The target, a TonB C-terminal domain-containing protein from Alteromonas: MKYAFLASVFTLLSFNVHAVDVFGAVEITHLSPEKAERIWEREKQVMPRSPKAMAMKSVRGCSVFKFDVTEEGKVKNLELVSSLPEAKHFKPVKKLIKGWDWKVIEGKAKANEQKLVRLDFCMNRESSESVEAQCKAQTQLACE

The starting binder, a nanobody (VHH) of 112 residues: EVQLVESGGGLVQAGGSLRLSCVASGITSPLYHLAWYRQPPGNERDWVATIYRTVTIYADSVKGRFTVSRDNAKNTLYLQMNSLEPEDTATYYCWDEGRKIWGQGTLVTVSS

The predicted pose of the binder on its target:
């Protein structure tokens, strides 16, 4: 008489715990004034990194700010005009903008200049090249 | 399809005023980012003013003389031009940045 035992096969499930890479990009678009009318430009042309508070919350989207660059090269009257998603997510961007250094464009006289500037914040899990391309494409969409 | 049509151009003496209109038709979503440009005879198209939501920004040459406004109920962008100078002579165009659409233009001639 053959005994049939149900052999419990414990299948060893390999749990691969791996970090998921998240790649970020920032794009800055100068909406106004037009290039020929500009007086002030950022001293450093390198794209900034996303503010730490925003990066930790995986904030993606866009924000549009209005501000003055005074004849002394200082940022004043900084205001968030529009964003997608909601404005509360982009409050840390104010400190980022206030930290920029400005220089007068060659051939221009120092004067107060009102600017309208858009910042786009992008993230994906593909690559640095992919997220940069995504962010450049995102700048062409409405920010509201 | 969306179309922009400018009107209100004409001949005016220096120191005079004109109001240009740009009427949008065929829109299905709000106009939020609009601008005025002008092209002087024989020259490139120059930026005049931008309206983004409620924010207005002007070229230095027109600050204090020109005012942009809009009436969302009529889908109309306005350019009020005061203290006109001969250098303001141009074809004026409206531009919808969000849709990348130009109007056909309206000619403004300022005589000295």
């Amino acid at each position: 008489m053959k005994y049939a035992f149900l052999a419990s096969v414990f299948t060893l499930l390999s749990f691969n715990v791996h970090a998921v890479d998240v790649f970020g990009a920032v794009e800055i678009t100068h909406l106004s004034p037009e290039k020929a009318e500009r007086i002030w430009e950022r001293e450093k042309q390198v794209m900034p990194r996303s503010p730490k508070a925003m990066a930790m919350k995986s904030v993606r989207g866009c924000s549009v700010f209005k501000f003055d660059v005074t004849e002394e090269g200082k940022v004043k009257n900084l205001e968030l005009v529009s964003s997608l998603p909601e404005a509360k997510h982009f409050k840390p961007v104010k400190k980022l903008i206030k930290g920029w250094d400005w220089k007068v464009i060659e051939g221009k006289a120092k004067a107060n200049e009102q600017k309208l500037v858009r910042l786009d914040f992008c993230m994906n899990r593909e690559s640095s090249e992919s997220v940069e391309a995504q962010c450049k494409a995102q700048t062409q969409l409405a920010c509201e | 399809e969306v179309q922009l049509v400018e009107s209100g151009g004409g001949l005016v003496q220096a120191g005079g005023s004109l109001r240009l209109s740009c009427v949008a038709s065929g829109i299905t979503s709000p106009l939020y980012h609009l601008a005025w440009y002008r092209q002087p005879p024989g020259n490139e198209r120059d930026w005049v003013a931008t309206i983004y939501r409620t924010v207005t920004i002007y070229a230095d040459s027109v600050k204090g003389r020109f005012t942009v406004s809009r009436d969302n109920a009529k889908n109309t962008l306005y350019l009020q031009m005061n203290s006109l100078e001969p250098e303001d002579t141009a074809t004026y165009y409206c531009w919808d940045e969000g849709r990348k659409i130009w109007g056909q233009g309206t000619l403004v001639t300022v005589s000295s």

The site combines target strands, which present L31, S32, V64, K66, V81, S82 and Q114 to L116, with nearby P33, E34 and E37 and the C-terminal stretch ending at E144. It offers nonpolar side chains alongside several acidic ones. At the start, the binder's CDR2 lies against the strands, its CDR1 meets target L31 and the C-terminal tail, and its framework meets target P33, E34 and E37.

Residues are numbered sequentially along each chain, not by an antibody scheme. Every structure and every change in binding described here is computed, not measured.

We begin with G98N, in the binder's CDR3, and this design is predicted to bind about as well as the start. Glycine has no lasting contact with the target, whereas asparagine donates a hydrogen bond to target E144. An exposed hydrogen bond often gains little, because both partners give up water to form it. The starting design remains the running best.

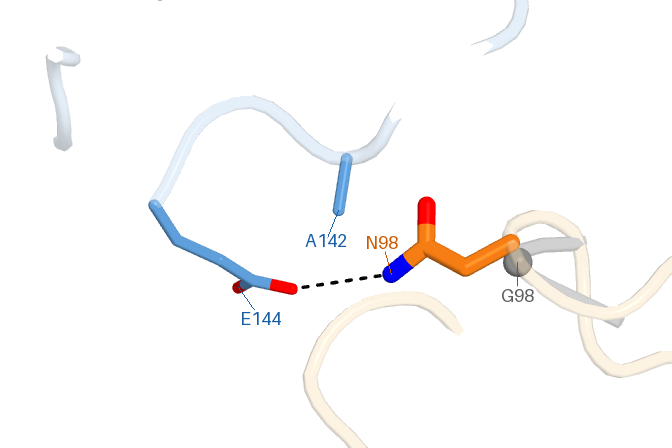
G98N beside target A142 and E144, with the old side chain gray, the new one orange and target residues blue. Throughout, dashed lines are the polar contacts of just the one model drawn; the text counts only contacts that most of the models share.

The CDR2 replacement V55W is predicted to be strongly affinity-reducing. Valine rests against target K66 and V81, but with tryptophan the binder cannot be placed reliably, so there are no new contacts to read. The indole may be too bulky for this arrangement of CDR2. Valine stays.

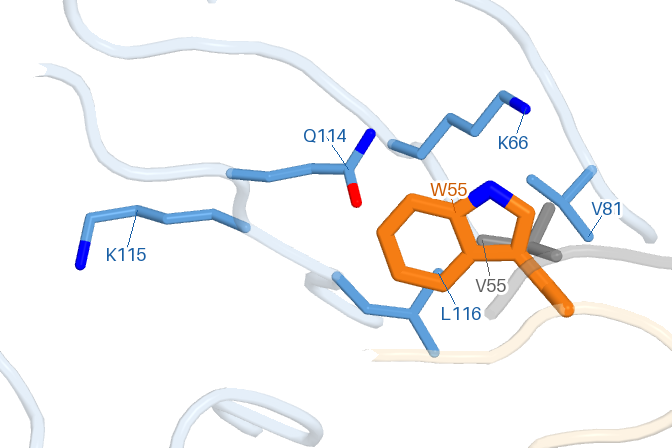
V55W with target K66, V81 and Q114 to L116.

Relative to the running best, combining Y32H, Y52H and K100Y makes the modelled interaction much weaker. Beforehand, binder Y32 lies against target A142 and E144, and binder K100 just grazes target Q140. Binder Y52 nestles among target L31, V64, V81 and L116, and hydrogen bonds to target S82 and the C143 backbone. The new design has no dependable binding geometry. Losing so well connected a tyrosine is a plausible cause, but with all three CDRs changed we cannot assign blame. None of the replacements is kept.

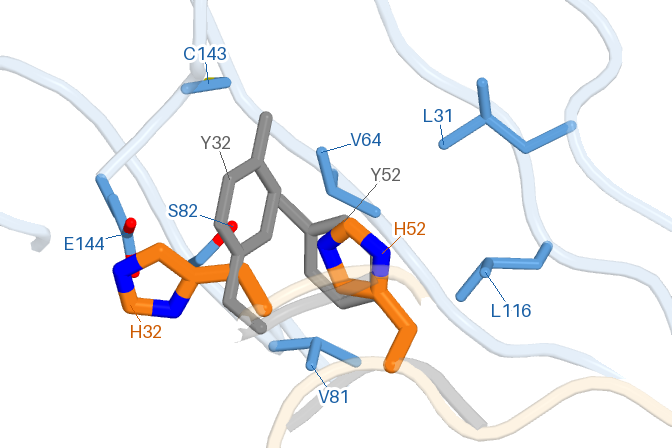
Y52H and Y32H laid onto the earlier pose, with target residues including V64, S82, L116 and E144.

Y32S, in CDR1, seems to help binding in the prediction. The tyrosine ring's contact with target A142 and E144 gives way to a hydrogen bond from serine to E144. A small hydroxyl-bearing side chain may suit this acidic chain end better than a large ring does. This design becomes the running best.

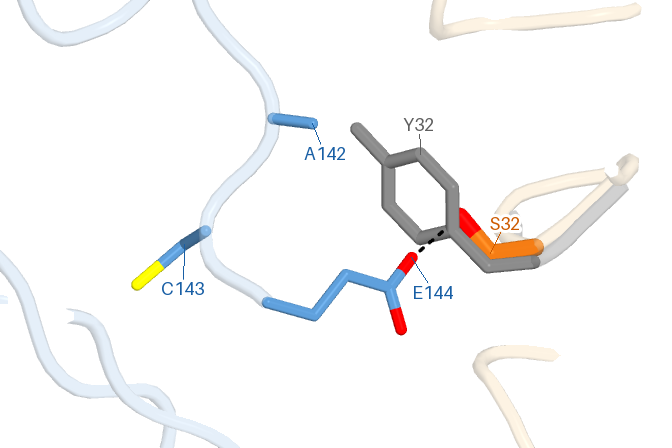
Y32S beside target A142, C143 and E144.

Now take Y52I with V55F, both in CDR2: this design is expected to bind far worse. In the running best, binder Y52 supplies both nonpolar contact and hydrogen bonds, and binder V55 sits against target K66 and V81. After the change, no trustworthy complex emerges. Isoleucine lacks the ring and hydroxyl, while phenylalanine adds bulk, and either could be responsible. Both are dropped.

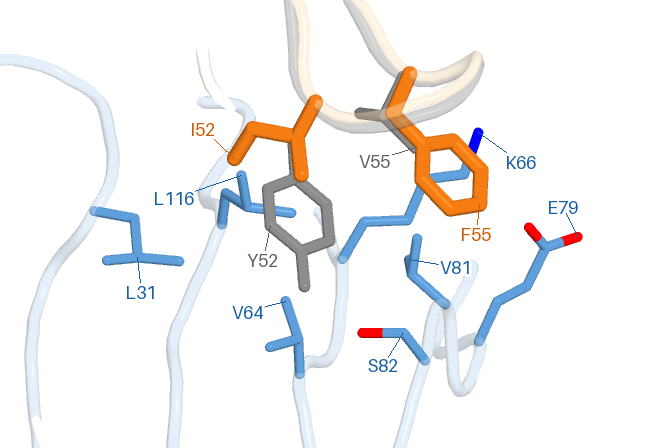
Y52I and V55F laid onto the earlier pose, with target residues including V64, K66, V81 and S82.

The CDR3 replacement E97R is computed to reduce affinity sharply. Glutamate has no regular partner on the target. Arginine reaches target L31, hydrogen bonds to its backbone and forms a salt bridge with target E34. Meanwhile, though, binder Y37 loses its hold on that same E34, and binder S32 loses its bond to target E144. Attractive new contacts can come at the expense of existing ones, although that trade may not be the whole explanation. The running best is unchanged.

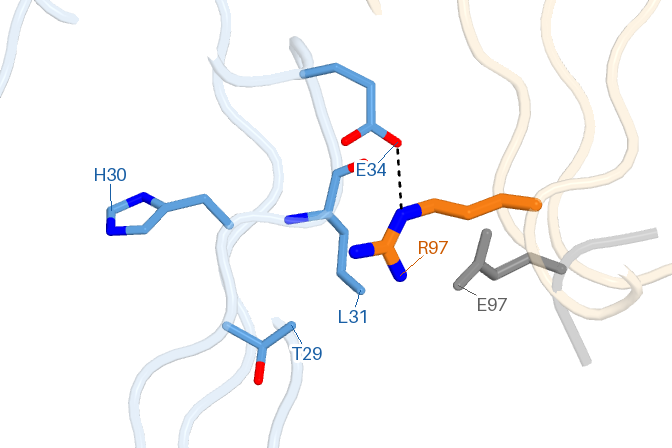
E97R with target T29, H30, L31 and E34.

Against the running best, the binder replacement S32N makes the predicted interaction much weaker. Serine and asparagine both hydrogen bond to target E144, so the local contact does not explain the difference. Elsewhere, binder R53 loses a hydrogen bond to the backbone of target V81, and binder D60 no longer sits close to the like charge of target E37. Perhaps the longer amide shifts how the binder sits. Serine stays.

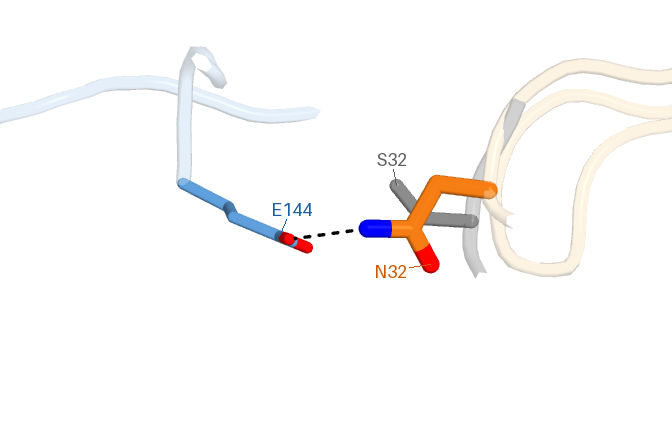
Binder replacement S32N beside target E144.

H33Y, at the neighboring CDR1 position, appears to hurt modelled binding badly. Histidine leans on target L31. Tyrosine does too, and adds a hydrogen bond to the L31 backbone, but binder Y37 loses its packing against target E34. The larger ring may be hard to accommodate without disturbing nearby contacts. Histidine is retained.

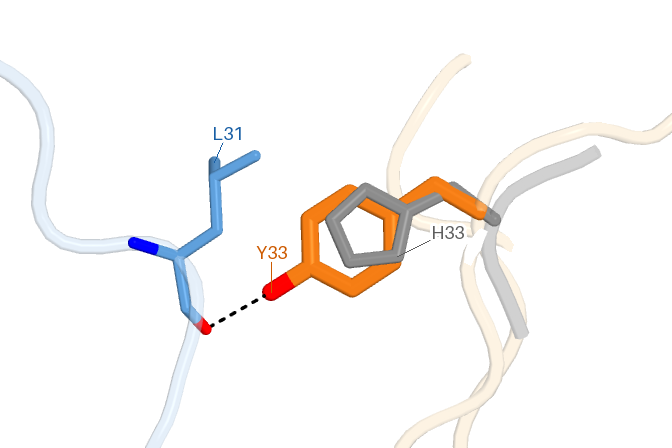
H33Y beside target L31.

Here is how Y52F fares in CDR2: it is predicted to bind far worse. Tyrosine contacts target V64, V81 and L116 and hydrogen bonds to target S82 and the C143 backbone. With phenylalanine, the binder's placement becomes uncertain. This is a clean comparison, since only the hydroxyl is removed. We can infer that a ring alone is insufficient where this nonpolar patch meets polar groups, and tyrosine stays.

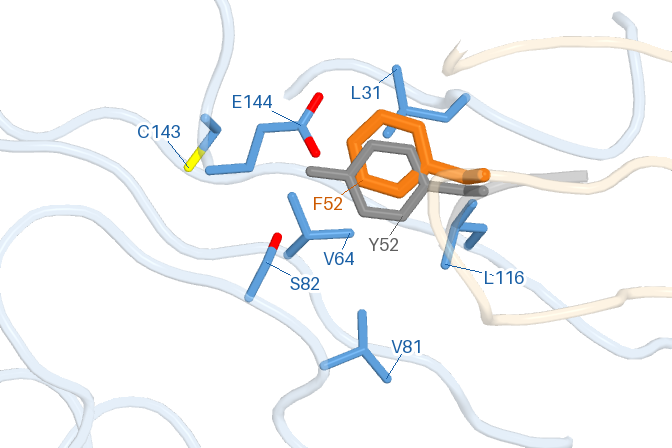
Y52F with target residues including V64, V81, S82, L116 and C143.

The CDR2 pair Y52L and R53L comes out as strongly affinity-reducing in the computation. Besides the contacts of binder Y52, it gives up those of binder R53, which lies along target V81 and S82, bonds to the V81 backbone and forms a salt bridge with target E144. No reliable pose is found. Leucine side chains offer neither hydrogen bonds nor charge, which probably matters, but the two effects cannot be separated. Neither replacement is kept.

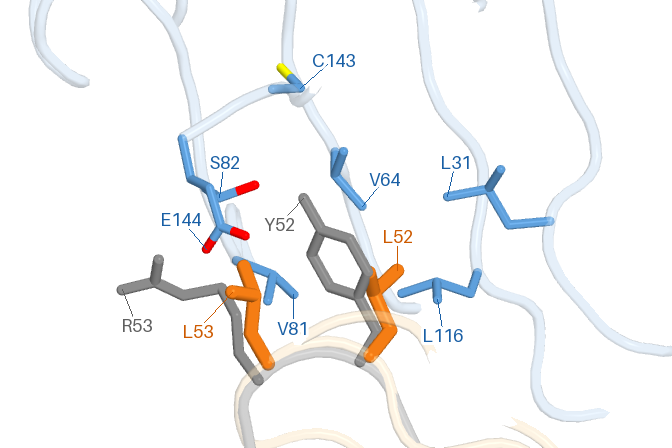
Y52L and R53L laid onto the earlier pose, with target residues including V81, S82, L116 and E144.

Compared with the running best, R53K, V55W and I57N together make the computed interaction far weaker. In this remodelled CDR2, lysine keeps the salt bridge to target E144 but lacks arginine's bond to the target V81 backbone. Tryptophan leaves target V81 and spreads across target S32, K66, Q114 and L116. Asparagine only brushes the surface, where isoleucine covered target S32 and Q114 to L116. Binder W47 and T50 also lose contact with target P33 and S32, respectively. Poorer packing is a reasonable reading, though no single replacement is isolated, and all are discarded.

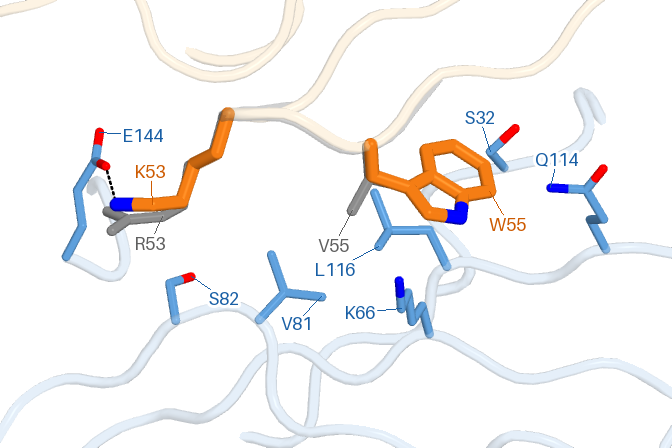
V55W and R53K with target residues including K66, V81, Q114, L116 and E144.

The CDR3 combination E97R, G98N and K100Q seems to improve predicted binding. Arginine again engages target L31 and E34, and again the contacts of binder Y37 with target E34 and binder S32 with target E144 are lost. Neither N98 nor Q100 of the binder holds a steady contact, and the old lysine only grazed target Q140. Binder T56 and Y58 gain backbone hydrogen bonds to target K66 and Q114, respectively, and binder I57 reaches K66.

Recall that E97R alone is strongly unfavorable in the model, and G98N alone is neutral on the starting design. The benefit may come from K100Q or from the combination, and the contacts do not settle which. All three replacements enter the running best, alongside Y32S.

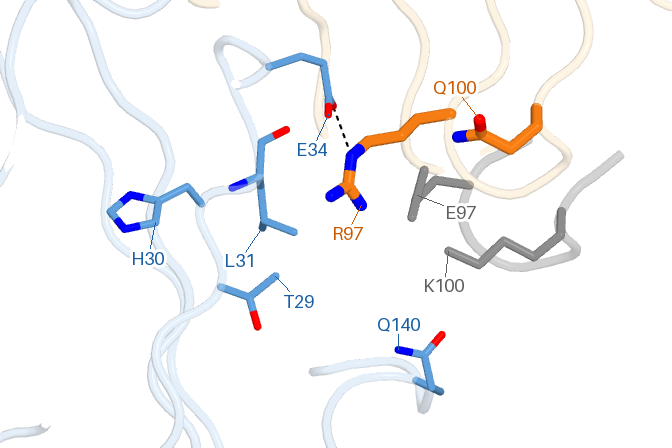
E97R and K100Q with target T29, H30, L31, E34 and Q140.

Consider H33F in CDR1 with the reversal N98G in CDR3: this design is expected to bind worse. Phenylalanine touches target L31 as histidine does, and binder position 98 has no stable partner either way. Binder Y52, however, loses contact with target L31. The result fits a preference for histidine at position 33, as H33Y suggests, but glycine could also contribute by loosening CDR3. Neither change is carried forward.

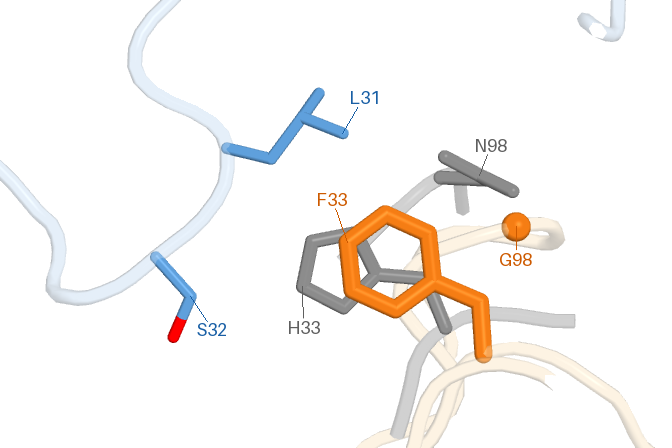
H33F and N98G with target L31 and S32.

The CDR2 set T50H, Y52M and R53H is predicted to lower affinity greatly. In the running best, binder T50 hydrogen bonds to target S32, and binder R53 pairs with target E144. Binder Y52 lies among target L31, V64, V81 and L116, here without its earlier hydrogen bonds. The new design yields no convincing arrangement on the target. Methionine lacks the flat ring, and histidine is short and mostly uncharged compared with arginine, so several losses may add up. The set is dropped.

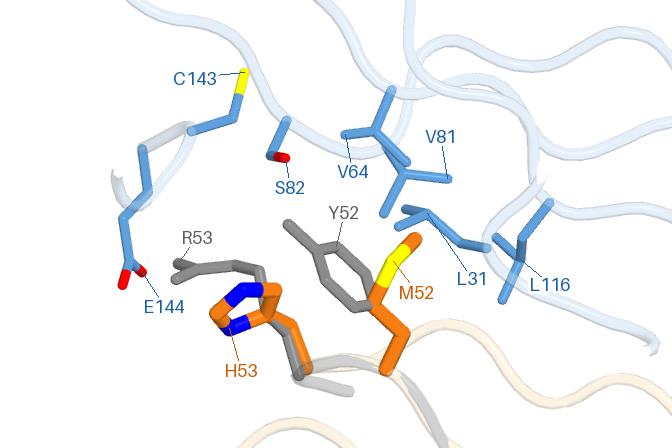
Y52M and R53H laid onto the earlier pose, with target residues including L31, V64, V81 and E144.

Relative to the running best, V55I in CDR2 makes the modelled interaction much weaker. Valine touches both target K66 and V81, while isoleucine keeps only V81. Binder Y52 also loses target V81, and binder R97 loses target L31. New contacts, from binder Y37 to target E37 and a salt bridge from binder K63 to target D68, apparently do not compensate. In this setting, one extra methylene may be enough to disturb the fit. The running best stands.

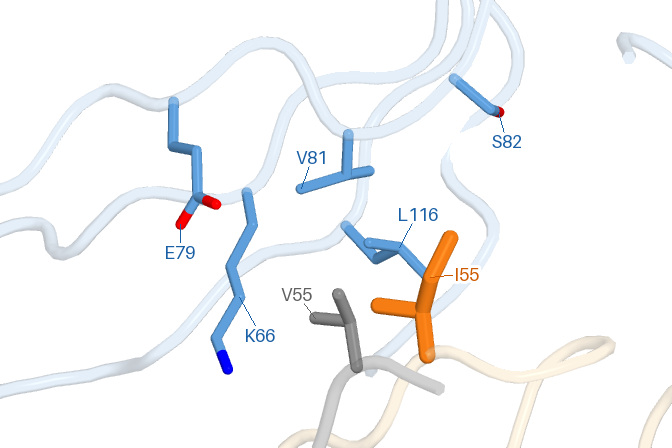
V55I with target K66, E79, V81, S82 and L116.

T54K, also in CDR2, seems not to matter for predicted binding. Neither threonine nor lysine makes a persistent contact with the target. Positive charge might look useful against a site with several glutamates, but this lysine finds no partner among them. Threonine is kept.

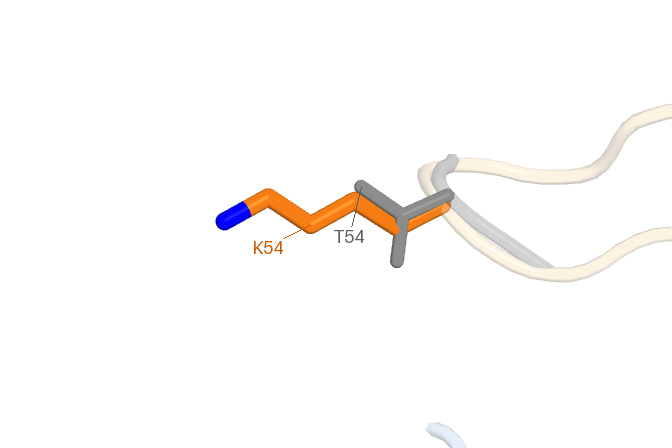
T54K, with no target residue close enough to be drawn.

Now pair V55I with I57F in CDR2: this design is predicted to bind better. Binder I55 touches target K66 and V81, as valine did. Binder F57 covers target S32 and Q114 to L116, giving up the old isoleucine's contact with K66. The pose also shifts. Binder S32 and Y37 regain their hydrogen bonds to target E144 and E34, respectively, and binder W47 meets E34, while binder T50 leaves target S32 and binder Y52 leaves target L31.

Because V55I alone fares so poorly on the same background, I57F makes the difference here, perhaps by laying a broad ring on the strands in a pose that accommodates I55. Whether it would help without V55I is untested. Both replacements are carried forward.

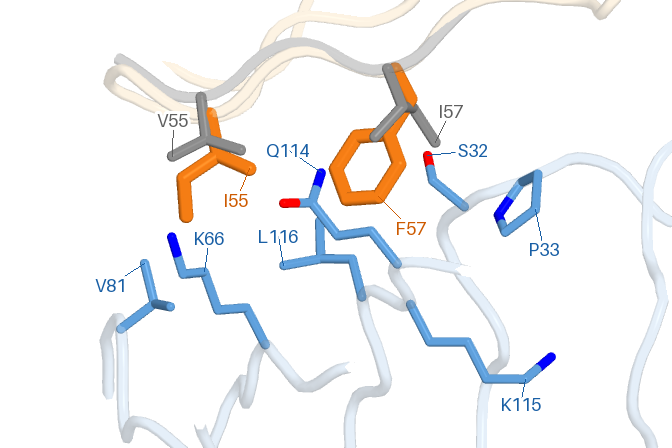
I57F and V55I, with the old binder laid onto the new pose, near target S32, K66, V81 and Q114 to L116.

That design is the best overall. It carries Y32S, V55I, I57F, E97R, G98N and K100Q, has a confidently modelled interface, and is predicted to bind far better than the start.

Its sequence: EVQLVESGGGLVQAGGSLRLSCVASGITSPLSHLAWYRQPPGNERDWVATIYRTITFYADSVKGRFTVSRDNAKNTLYLQMNSLEPEDTATYYCWDRNRQIWGQGTLVTVSS

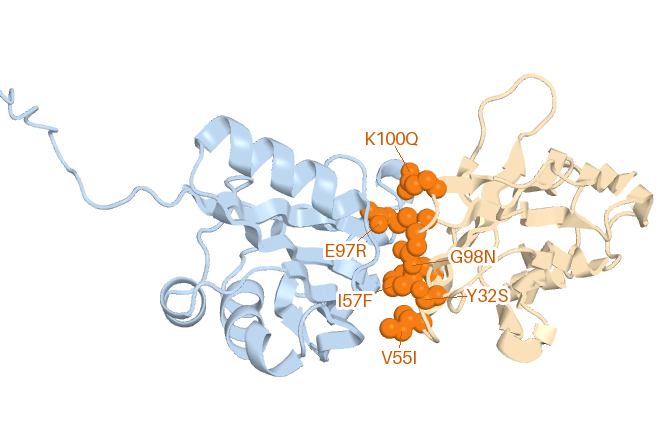
The whole final complex, with the target pale blue, the binder pale orange and side chains that differ from the start as orange spheres.

What does this target want from a binder? Above all, the predictions favor a CDR2 fitted closely to its strands. That means tyrosine at binder position 52, with its ring on target V64, V81 and L116 and its hydroxyl available to target S82. Every design that replaces it does far worse, even with phenylalanine. Arginine at binder position 53 supplies a salt bridge to target E144, although it is never varied alone. Binder positions 55 and 57 are best chosen together: valine with isoleucine is compatible, and isoleucine with phenylalanine is preferred.

Around this core, the predictions favor serine at binder position 32, facing target E144, and histidine at 33, against target L31. The binder's framework residues Y37, W47 and D60 cover target P33, E34 and E37, though alternatives are untested. In CDR3, R97 is favored only in company with N98 and Q100. In the final complex, the arginine contacts target L31 and the T139 backbone despite the nearby positive charge of target R118, while the two amide side chains reach target A142 and Q140.

The predictions argue against replacing binder Y52, against aromatic bulk at position 55, against larger rings at 33 and against asparagine at 32. They also give no support to adding a hydrogen bond or a charge for its own sake, so judge each replacement by what happens across the whole interface.